Interviewer: The target is a DUF2850 domain-containing protein from Vibrio, possibly just one domain of it: MAFTVITIGMLALIEFRKTQAQKALMGVWEETEVAAYAANTIHITDEGIYWNEDLISTHFAFDGETLEFNLGSSEQRYHLDRLRGTLVHLNGSYKAKYLKQSSKTYAFGSRARGR

The starting binder is an antibody Fv: VH: EVQLVQSGAEVKKPGASVKVSCKASGYTLPPRFGYWVRQAPGQGLEWIGEIRLYNDKTNFNEKFKSRATLTVDTSTSTAYLELSSLRSEDTAVYYCARKRQFKYWGQGTLVTVSS VL: DIQMTQSPSSLSASVGDRVTITCKASQNVNNKLAWFQQKPGKAPKGLIRSASILASGVPSRFSGSGSGTDFTLTISSLQPEDFATYYCQQGGSLLATFGQGTKVEIK

Co-folded model of the target and the binder:
Amino acid sequence: MAFTVITIGMLALIEFRKTQAQKALMGVWEETEVAAYAANTIHITDEGIYWNEDLISTHFAFDGETLEFNLGSSEQRYHLDRLRGTLVHLNGSYKAKYLKQSSKTYAFGSRARGR
Amino acid sequence: EVQLVQSGAEVKKPGASVKVSCKASGYTLPPRFGYWVRQAPGQGLEWIGEIRLYNDKTNFNEKFKSRATLTVDTSTSTAYLELSSLRSEDTAVYYCARKRQFKYWGQGTLVTVSS
Amino acid sequence: DIQMTQSPSSLSASVGDRVTITCKASQNVNNKLAWFQQKPGKAPKGLIRSASILASGVPSRFSGSGSGTDFTLTISSLQPEDFATYYCQQGGSLLATFGQGTKVEIK
């Protein structure tokens, strides 16, 4: 009785964590630690993966930590770090790091803060 | 068709300020990015800075950090560069771009600083 | 700041020549290197992004190569409209920098 209830509770927690990771994966990701003009953008949706606004894959696998999909014949792998809010390209020519973008629309300017 | 139209040429005295505008038309959504370079007579291109409303980030060439202000007014689709405490070495053509692909540029704005 | 050094500063070439321009970064910039073309009195034009990706509408005679610190722009067969000044720009850090430019002249 008690062992079975504990096991069911652990399985439910595991499924909850996977669902929360899936929600954290969805959205617009922009490359960081580079000049803004050189930053790539990944948009992850239920319909697929967009790279710089182009749909590049309609299929992807995600286990809660690692995102995988094909770009032509090339396999792409990314690691999601939910605590840091980062997505890191694992098997590219360099380890590109992405931050998830806010869905809010900005309608006002910003200023440089010199001094 | 995409067009970037900059404000007209300006003549300024040392110590004054100048504000150069860059209006974008033909984009589906108002650009949230502004990118500025300048070119002194007979010289190469010099990066001034960039502004992103997304993530509220601005980055500047250290040389301009204390004197430059970048803004974007999304309601008019216009980016602005303001440069204060002008010196004769600020005489240059100032160019803008509004998208990171750099397909389209403003026509340039000549700013002349003379005593 | 990451410094960019272009070589040569100028060159003379004939229509049909193969032209090679190099750019060296003072630090690793991964593939974050762009090439621009500029004609007198005109705004610069983007040719190549990410070291090797041609911009839309750029002729296939232009190609880029390199990664890290050493980069090359190649024009396989120079055309009359290619006489211009070429600039590299690194974007591998938050602070972008241009090379000093390479002027390609008719000879």
């Amino acid at each position: 009785m008690a062992f079975t209830v504990i096991t069911i509770g652990m399985l439910a927690l595991i499924e909850f964590r996977k669902t929360q990771a899936q929600k954290a994966l969805m959205g617009v990701w922009e490359e960081t630690e580079v000049a803004a003009y050189a930053a790539n953008t990944i948009h992850i949706t239920d319909e697929g993966i967009y790279w710089n606004e182009d749909l590049i894959s309609t299929h992807f696998a995600f286990d809660g930590e690692t995102l995988e999909f094909n770009l032509g014949s090339s396999e792409q792998r990314y690691h999601l770090d939910r605590l840091r809010g980062t997505l890191v390209h694992l098997n590219g020519s360099y380890k590109a790091k992405y931050l998830k973008q806010s869905s809010k629309t900005y309608a006002f300017g910003s200023r440089a803060r010199g001094r | 068709e995409v067009q970037l139209v900059q404000s007209g040429a300006e003549v300024k005295k040392p110590g004054a300020s100048v504000k150069v505008s860059c209006k974008a038309s033909g984009y589906t959504l108002p650009p949230r990015f502004g990118y500025w370079v300048r070119q002194a007579p007979g010289q190469g291109l010099e990066w001034i800075g960039e502004i992103r409303l997304y993530n509220d980030k601005t980055n500047f060439n250290e040389k301009f950090k204390s004197r430059a202000t970048l803004t974007v007014d999304t309601s008019t689709s216009t980016a602005y560069l303001e440069l204060s405490s002008l010196r004769s070495e600020d005489t240059a053509v100032y160019y803008c771009a509004r998208k990171r692909q750099f397909k389209y540029w403003g026509q340039g704005t000549l700013v002349t600083v003379s005593s | 700041d990451i410094q960019m050094t272009q070589s040569p500063s100028s060159l003379s070439a004939s229509v049909g020549d193969r032209v090679t321009i190099t750019c060296k970064a003072s630090q690793n910039v991964n593939n974050k290197l762009a090439w621009f073309q500029q004609k007198p009195g005109k705004a610069p034009k983007g040719l190549i992004r990410s070291a090797s990706i041609l911009a839309s509408g750029v002729p296939s005679r232009f190609s880029g190569s390199g990664s890290g610190t050493d980069f090359t722009l190649t024009i396989s067969s120079l055309q009359p409209e290619d006489f211009a000044t070429y600039y590299c720009q690194q974007g591998g850090s938050l602070l972008a920098t241009f090379g000093q430019g390479t002027k390609v002249e008719i000879k």

Where is its site?

Designer: It covers a short helix, A36 to A38, and nearby loops and strands, including the acidic E30 and E31. Target residues have no prefix, H: and L: mark the heavy and light chains, and numbering is sequential along each chain. All structures and outcomes here are computed predictions, not measurements.

Interviewer: What does a variant with H:R52Y, H:K57E and L:S93T do?

Designer: H:R52 forms a salt bridge with E30 and touches A36, H:K57 has no steady contact, and L:S93 hydrogen-bonds to A35, backbone to backbone. The variant ranks worse than the start. The pose shifts, keeping the A36 and A35 contacts, so the lost salt bridge is a plausible cause, though no replacement is isolated.

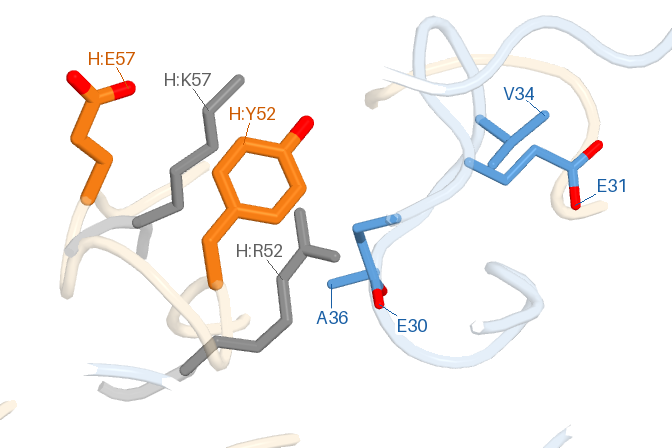
H:R52Y and H:K57E near E30, E31, V34 and A36, with old side chains gray, new ones orange and target residues blue. Dashes in these pictures mark polar contacts in a single prediction; the description keeps to bonds found in a majority of the models.

Interviewer: And L:K32D?

Designer: L:K32 pairs with E31, lies against V34 and A38, and hydrogen-bonds to Y94 and the A38 backbone. Predicted affinity is far lower, and no reliable pose emerges. Aspartate probably lacks the reach for those bonds and repels E31.

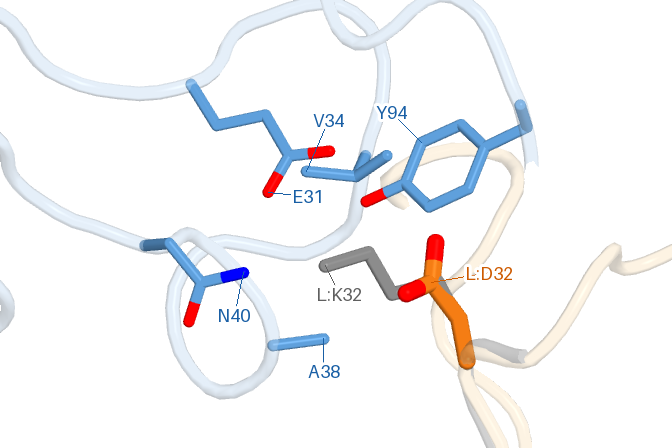
L:K32D overlaid on the earlier pose, near E31, V34, A38 and Y94.

Interviewer: What about L:G91K?

Designer: The L:G91 backbone hydrogen-bonds to Y37 and the A35 backbone. Lysine is expected to hurt badly. The binder cannot be placed confidently, perhaps because this close approach leaves no room for a long side chain.

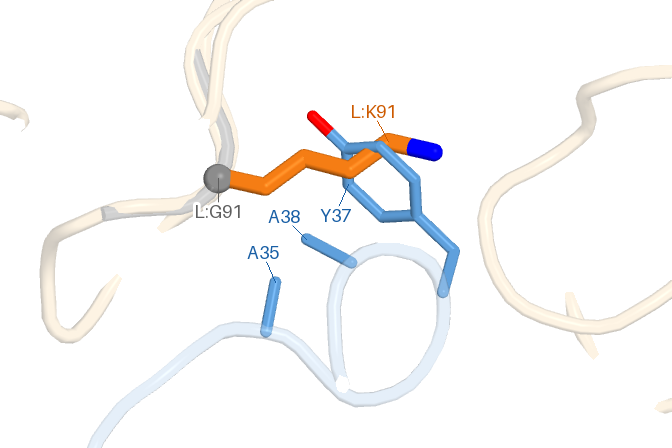
L:G91K overlaid on the earlier pose, beside A35, Y37 and A38.

Interviewer: How do L:K32M, L:Q90I and L:S93I fare together?

Designer: They alter the lysine paired with E31 and two residues whose backbones bond to Y37 and A35, respectively. The variant ranks far worse, with an uncertain pose. Methionine cannot form the salt bridge, and branched isoleucines may distort the loop, but their effects are inseparable here.

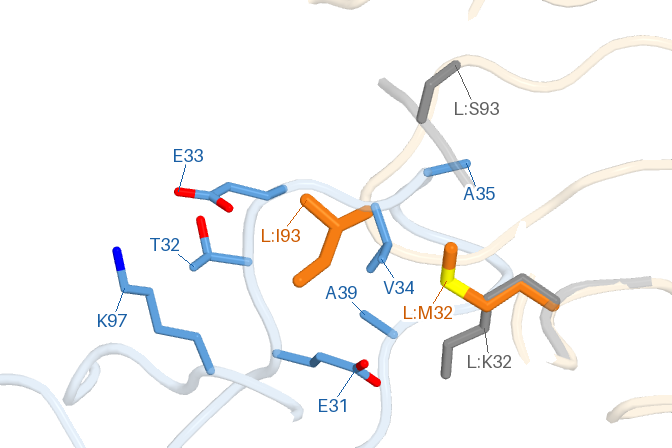
L:K32M and L:S93I overlaid on the earlier pose, near E31, E33, V34 and A35.

Interviewer: What happens with H:F102Y?

Designer: H:F102 rests against Y37. Tyrosine is predicted to be harmless but no better, so it is not kept. Its ring still meets Y37, which probably explains the tolerance. Elsewhere, H:R32 pairs with E53 and H:K99 with E30, while H:F33 leaves Y37.

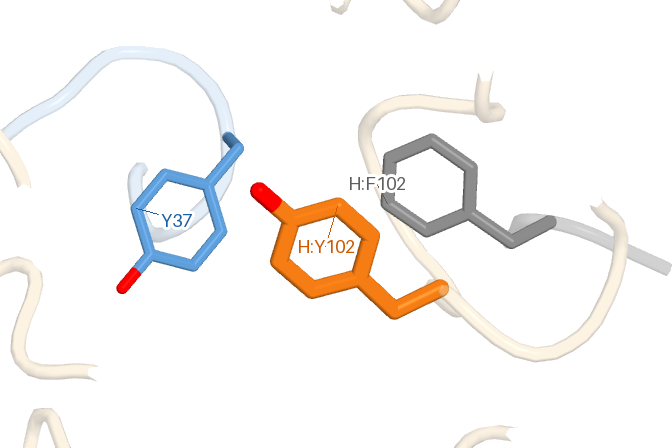
H:F102Y beside Y37.

Interviewer: And L:Q90Y?

Designer: L:Q90 bonds to Y37 through its backbone. This replacement is predicted to destabilize the complex greatly, leaving no dependable pose. A bulky ring may push that backbone out of position.

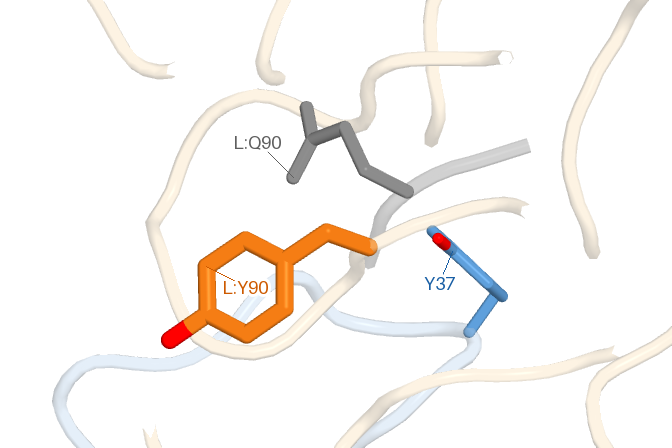
L:Q90Y beside Y37.

Interviewer: What of H:Y35L, H:L53F and L:G92P?

Designer: H:Y35 presses against Y37, H:L53 has no regular partner, and L:G92 only grazes E33 and V34. Together they rank far worse, and the pose is unresolved. Losing a ring beside Y37 or stiffening the light-chain loop could each contribute.

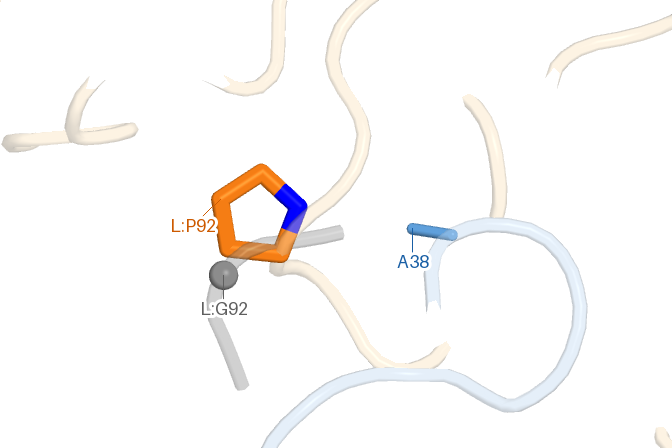
L:G92P with A38.

Interviewer: What does H:L53W do?

Designer: The leucine makes no lasting contact, and predicted affinity is essentially unchanged. Tryptophan finds no partner either, which may be why. The pose shifts, with H:F33 and H:R100 leaving Y37, and the start remains the running best.

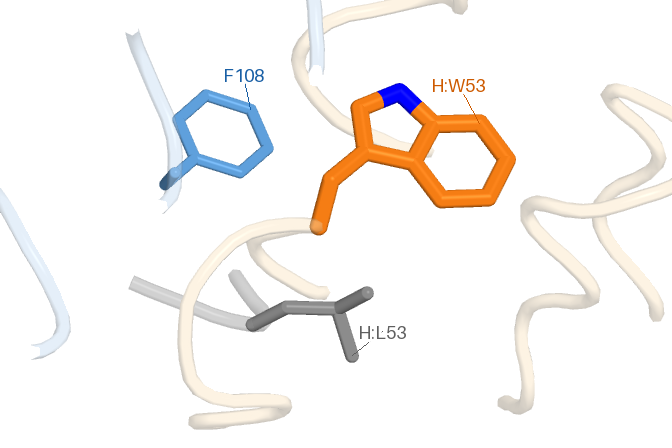
H:L53W near F108, with the old binder overlaid on the new pose.

Interviewer: And L:S93G?

Designer: L:S93 makes the backbone bond to A35. Glycine ranks about the same and is not carried forward. The bond survives, suggesting that it needs no serine side chain. In a shifted pose, H:R52 and H:Y54 gain contacts while H:F33 and H:R100 lose Y37.

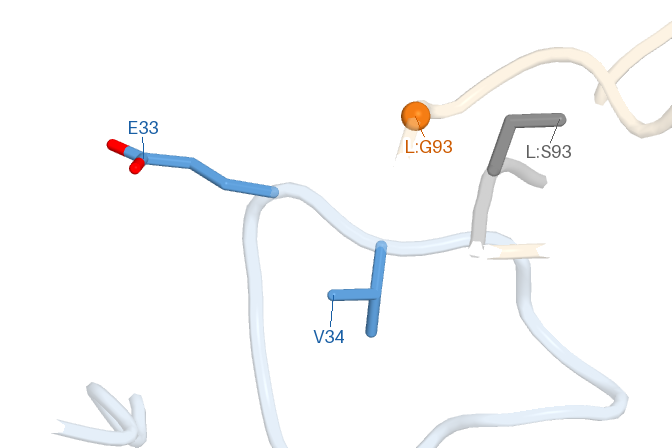
L:S93G near E33 and V34.

Interviewer: What about L:G92P alone?

Designer: The glycine only brushes E33 and V34, yet proline is predicted to be very harmful. No trustworthy pose remains. Proline restricts the backbone and probably disturbs the neighboring bonds to A35 and Y37. It could by itself account for the earlier result with H:Y35L and H:L53F.

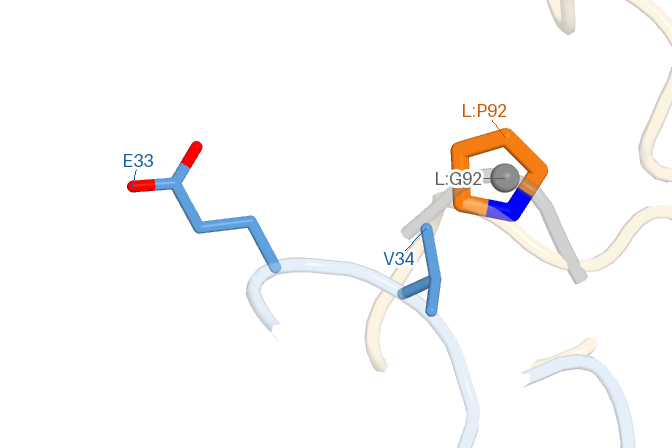
L:G92P overlaid on the earlier pose, near E33 and V34.

Interviewer: And L:K32P?

Designer: The lysine links E31, V34, A38 and Y94. With proline, predicted affinity is much lower and placement is uncertain. As with aspartate, losing the long, positive side chain is a likely reason.

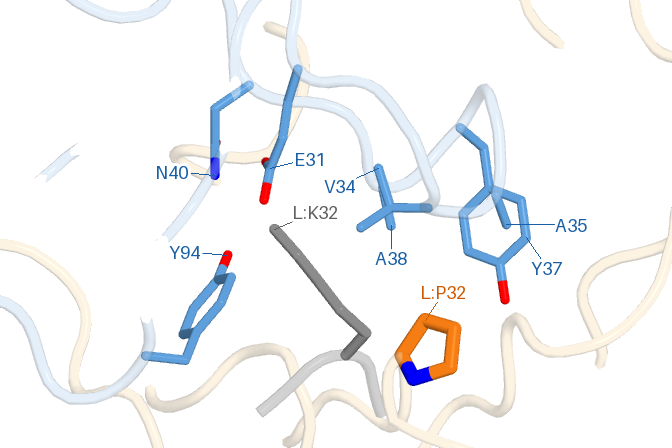
L:K32P among E31, V34, A38 and Y94.

Interviewer: How about H:L53N, H:F102I and L:G92Y?

Designer: H:L53 has no steady partner, H:F102 sits against Y37, and L:G92 skims E33 and V34. This variant ranks far worse. The pose moves, all three new residues make only faint contact, and H:F33 and H:R100 leave Y37. Looser packing around Y37 may outweigh new bonds to E30 and E31.

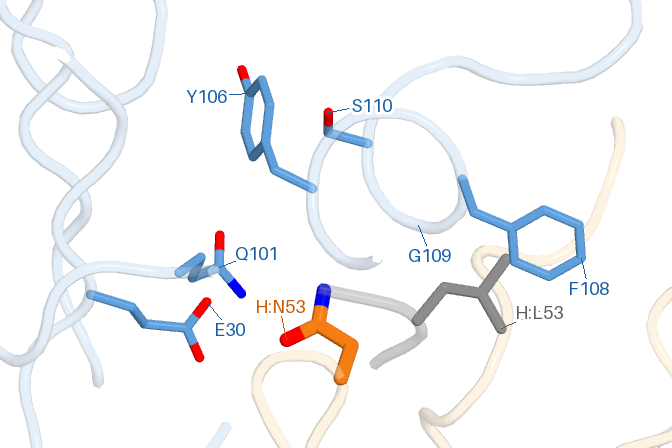
H:L53N near E30, Q101, Y106 and F108.

Interviewer: What does L:Q90N do?

Designer: The glutamine's backbone bonds to Y37. Asparagine ranks better, and this variant becomes the running best. That bond persists as the pose shifts: H:R52 gains the V34 backbone, H:Y54 meets V28, and H:K99 meets Y37, which H:F33 and H:R100 leave. A shorter amide may let the loop settle where tyrosine would crowd it.

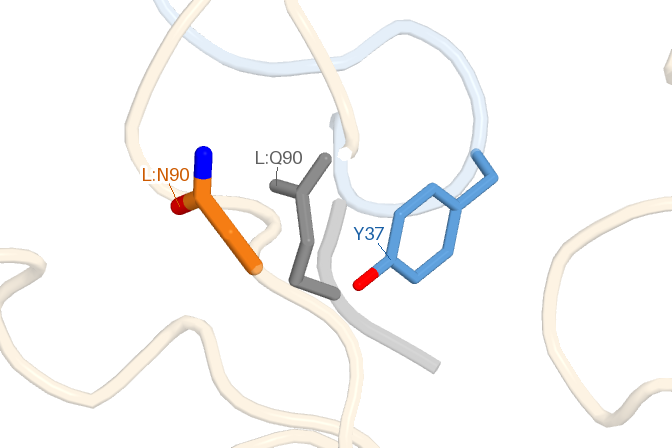
L:Q90N beside Y37.

Interviewer: On that background, what about H:Y35L, L:K32S and L:A96S?

Designer: H:Y35 and L:A96 both touch Y37, while L:K32 bonds to E31, A38 and Y94. The combination is expected to hurt severely and gives no reliable pose. Losing the lysine fits earlier results, though the changes around Y37 may matter too.

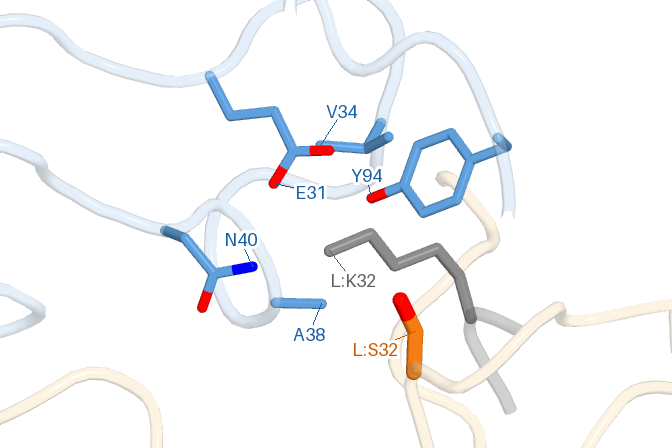
L:K32S near E31, V34, A38 and Y94.

Interviewer: And H:L53K, H:D56G and L:N31D?

Designer: Neither heavy-chain residue has a steady contact, and L:N31 just brushes the target's S93 and Y94. Predicted affinity is higher, so all three join L:Q90N in the running best. H:K53 forms a salt bridge with the target's E53, H:G56 has no partner, and L:D31 grazes Y94. H:R32 gains the T105 backbone, and H:R100 replaces H:K99 against Y37. The new charge pair, which tryptophan cannot offer, is a plausible reason, but no variant isolates it.

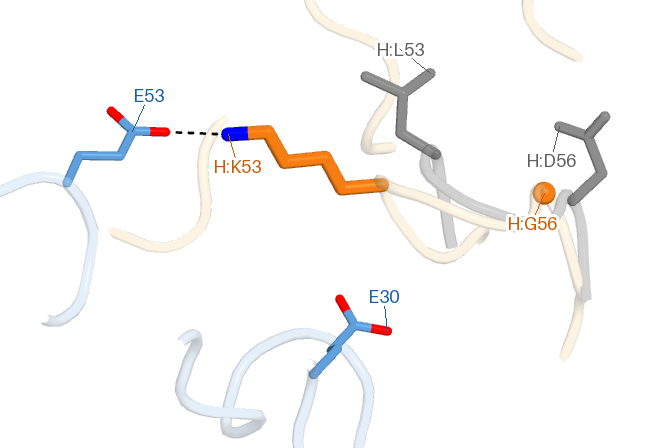
H:L53K and H:D56G near the target's E30 and E53.

Interviewer: What happens with H:Y35I?

Designer: The tyrosine lies against Y37. Isoleucine ranks worse than the running best. It still touches Y37, but the pose shifts, and H:E50 loses its packing and hydrogen bond there. Despite new contacts from H:K99 to A36, the broad ring seems to seat the helix better.

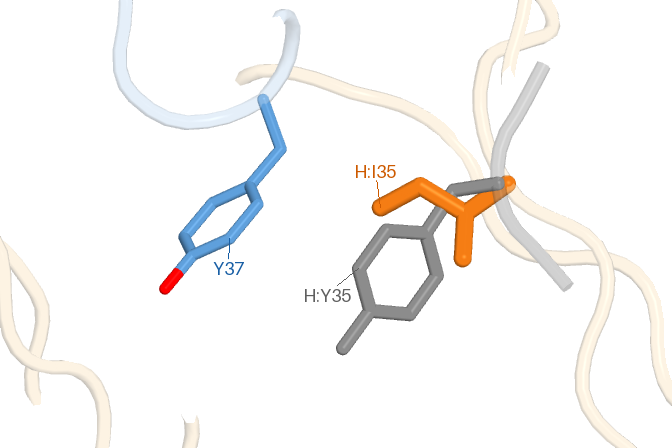
H:Y35I beside Y37.

Interviewer: How do H:F33Y, H:Y54G and L:K32R fare?

Designer: In the running best, H:F33 touches A36 and Y37, H:Y54 covers V28, E30, T41 and Q101 and bonds to T105, and L:K32 holds E31, A38 and Y94. The variant is predicted to destabilize the complex strongly. In the shifted pose, H:Y33 keeps only A36, H:G54 hardly reaches the target, and L:R32 keeps only the salt bridge. Lost packing and hydrogen bonds probably both contribute.

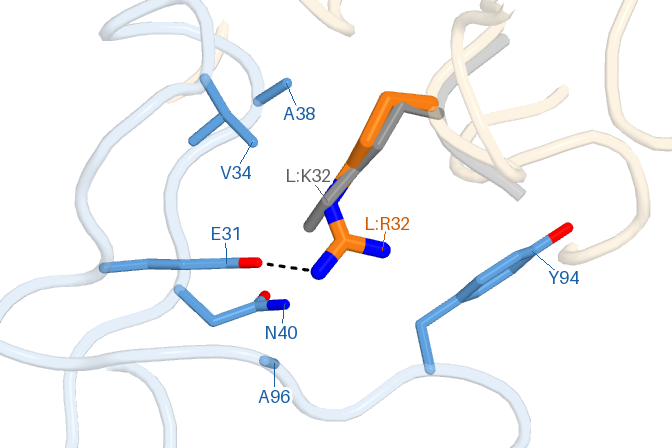
L:K32R near E31, V34, A38 and Y94.

Interviewer: What about H:R32L, L:G92A and L:S93Y?

Designer: H:R32 bonds to the T105 backbone, L:G92 skims E33 and V34, and L:S93 bonds to A35. Predicted affinity is far lower. The pose moves and both bonds vanish, with only L:Y93 of the three still grazing the target. Larger side chains may reshape the light-chain loop, though the lost arginine could also count.

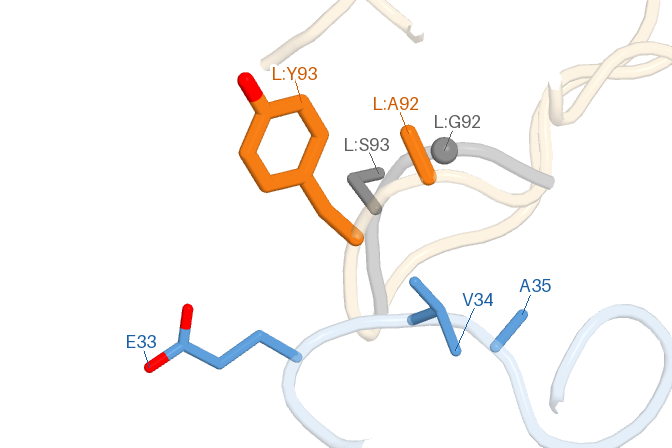
L:S93Y and L:G92A near E33, V34 and A35.

Interviewer: Which design is best overall?

Designer: The one carrying L:Q90N, H:L53K, H:D56G and L:N31D, which ranks far better than the start and has a confidently predicted interface: VH: EVQLVQSGAEVKKPGASVKVSCKASGYTLPPRFGYWVRQAPGQGLEWIGEIRKYNGKTNFNEKFKSRATLTVDTSTSTAYLELSSLRSEDTAVYYCARKRQFKYWGQGTLVTVSS VL: DIQMTQSPSSLSASVGDRVTITCKASQNVNDKLAWFQQKPGKAPKGLIRSASILASGVPSRFSGSGSGTDFTLTISSLQPEDFATYYCQNGGSLLATFGQGTKVEIK

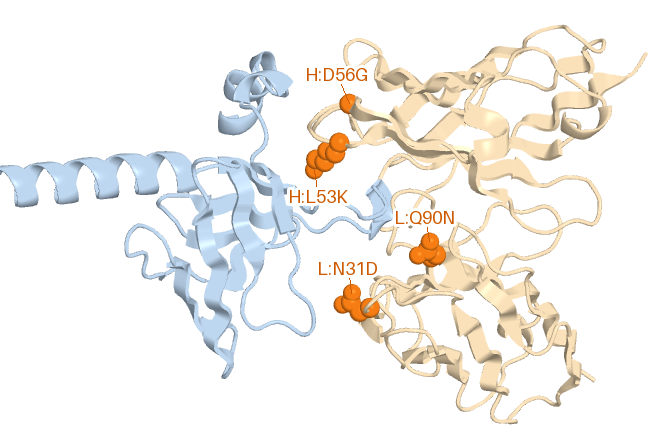
The whole final complex, with the target pale blue, the binder pale orange and side chains that differ from the start as orange spheres.

Interviewer: So what does this target want from a binder?

Designer: The predictions favor a pocket around Y37, lined by H:F33, H:R100 and L:A96, with tyrosine at H:35 and an aromatic ring at H:102. Backbone bonds from the third light-chain binding loop hold A35 and Y37, and that loop fares best with asparagine at L:90, glycines at L:91 and L:92, and serine or glycine at L:93.

Around the pocket, they favor positive side chains facing the target's acids: L:K32 at E31, where lysine also supplies hydrogen bonds, and, less certainly, H:R52 at E30 and H:K53 at E53. H:Y54 adds broad packing. They disfavor bulk or proline from L:90 to L:92, replacing L:K32, and trading the rings around Y37 for smaller aliphatic side chains.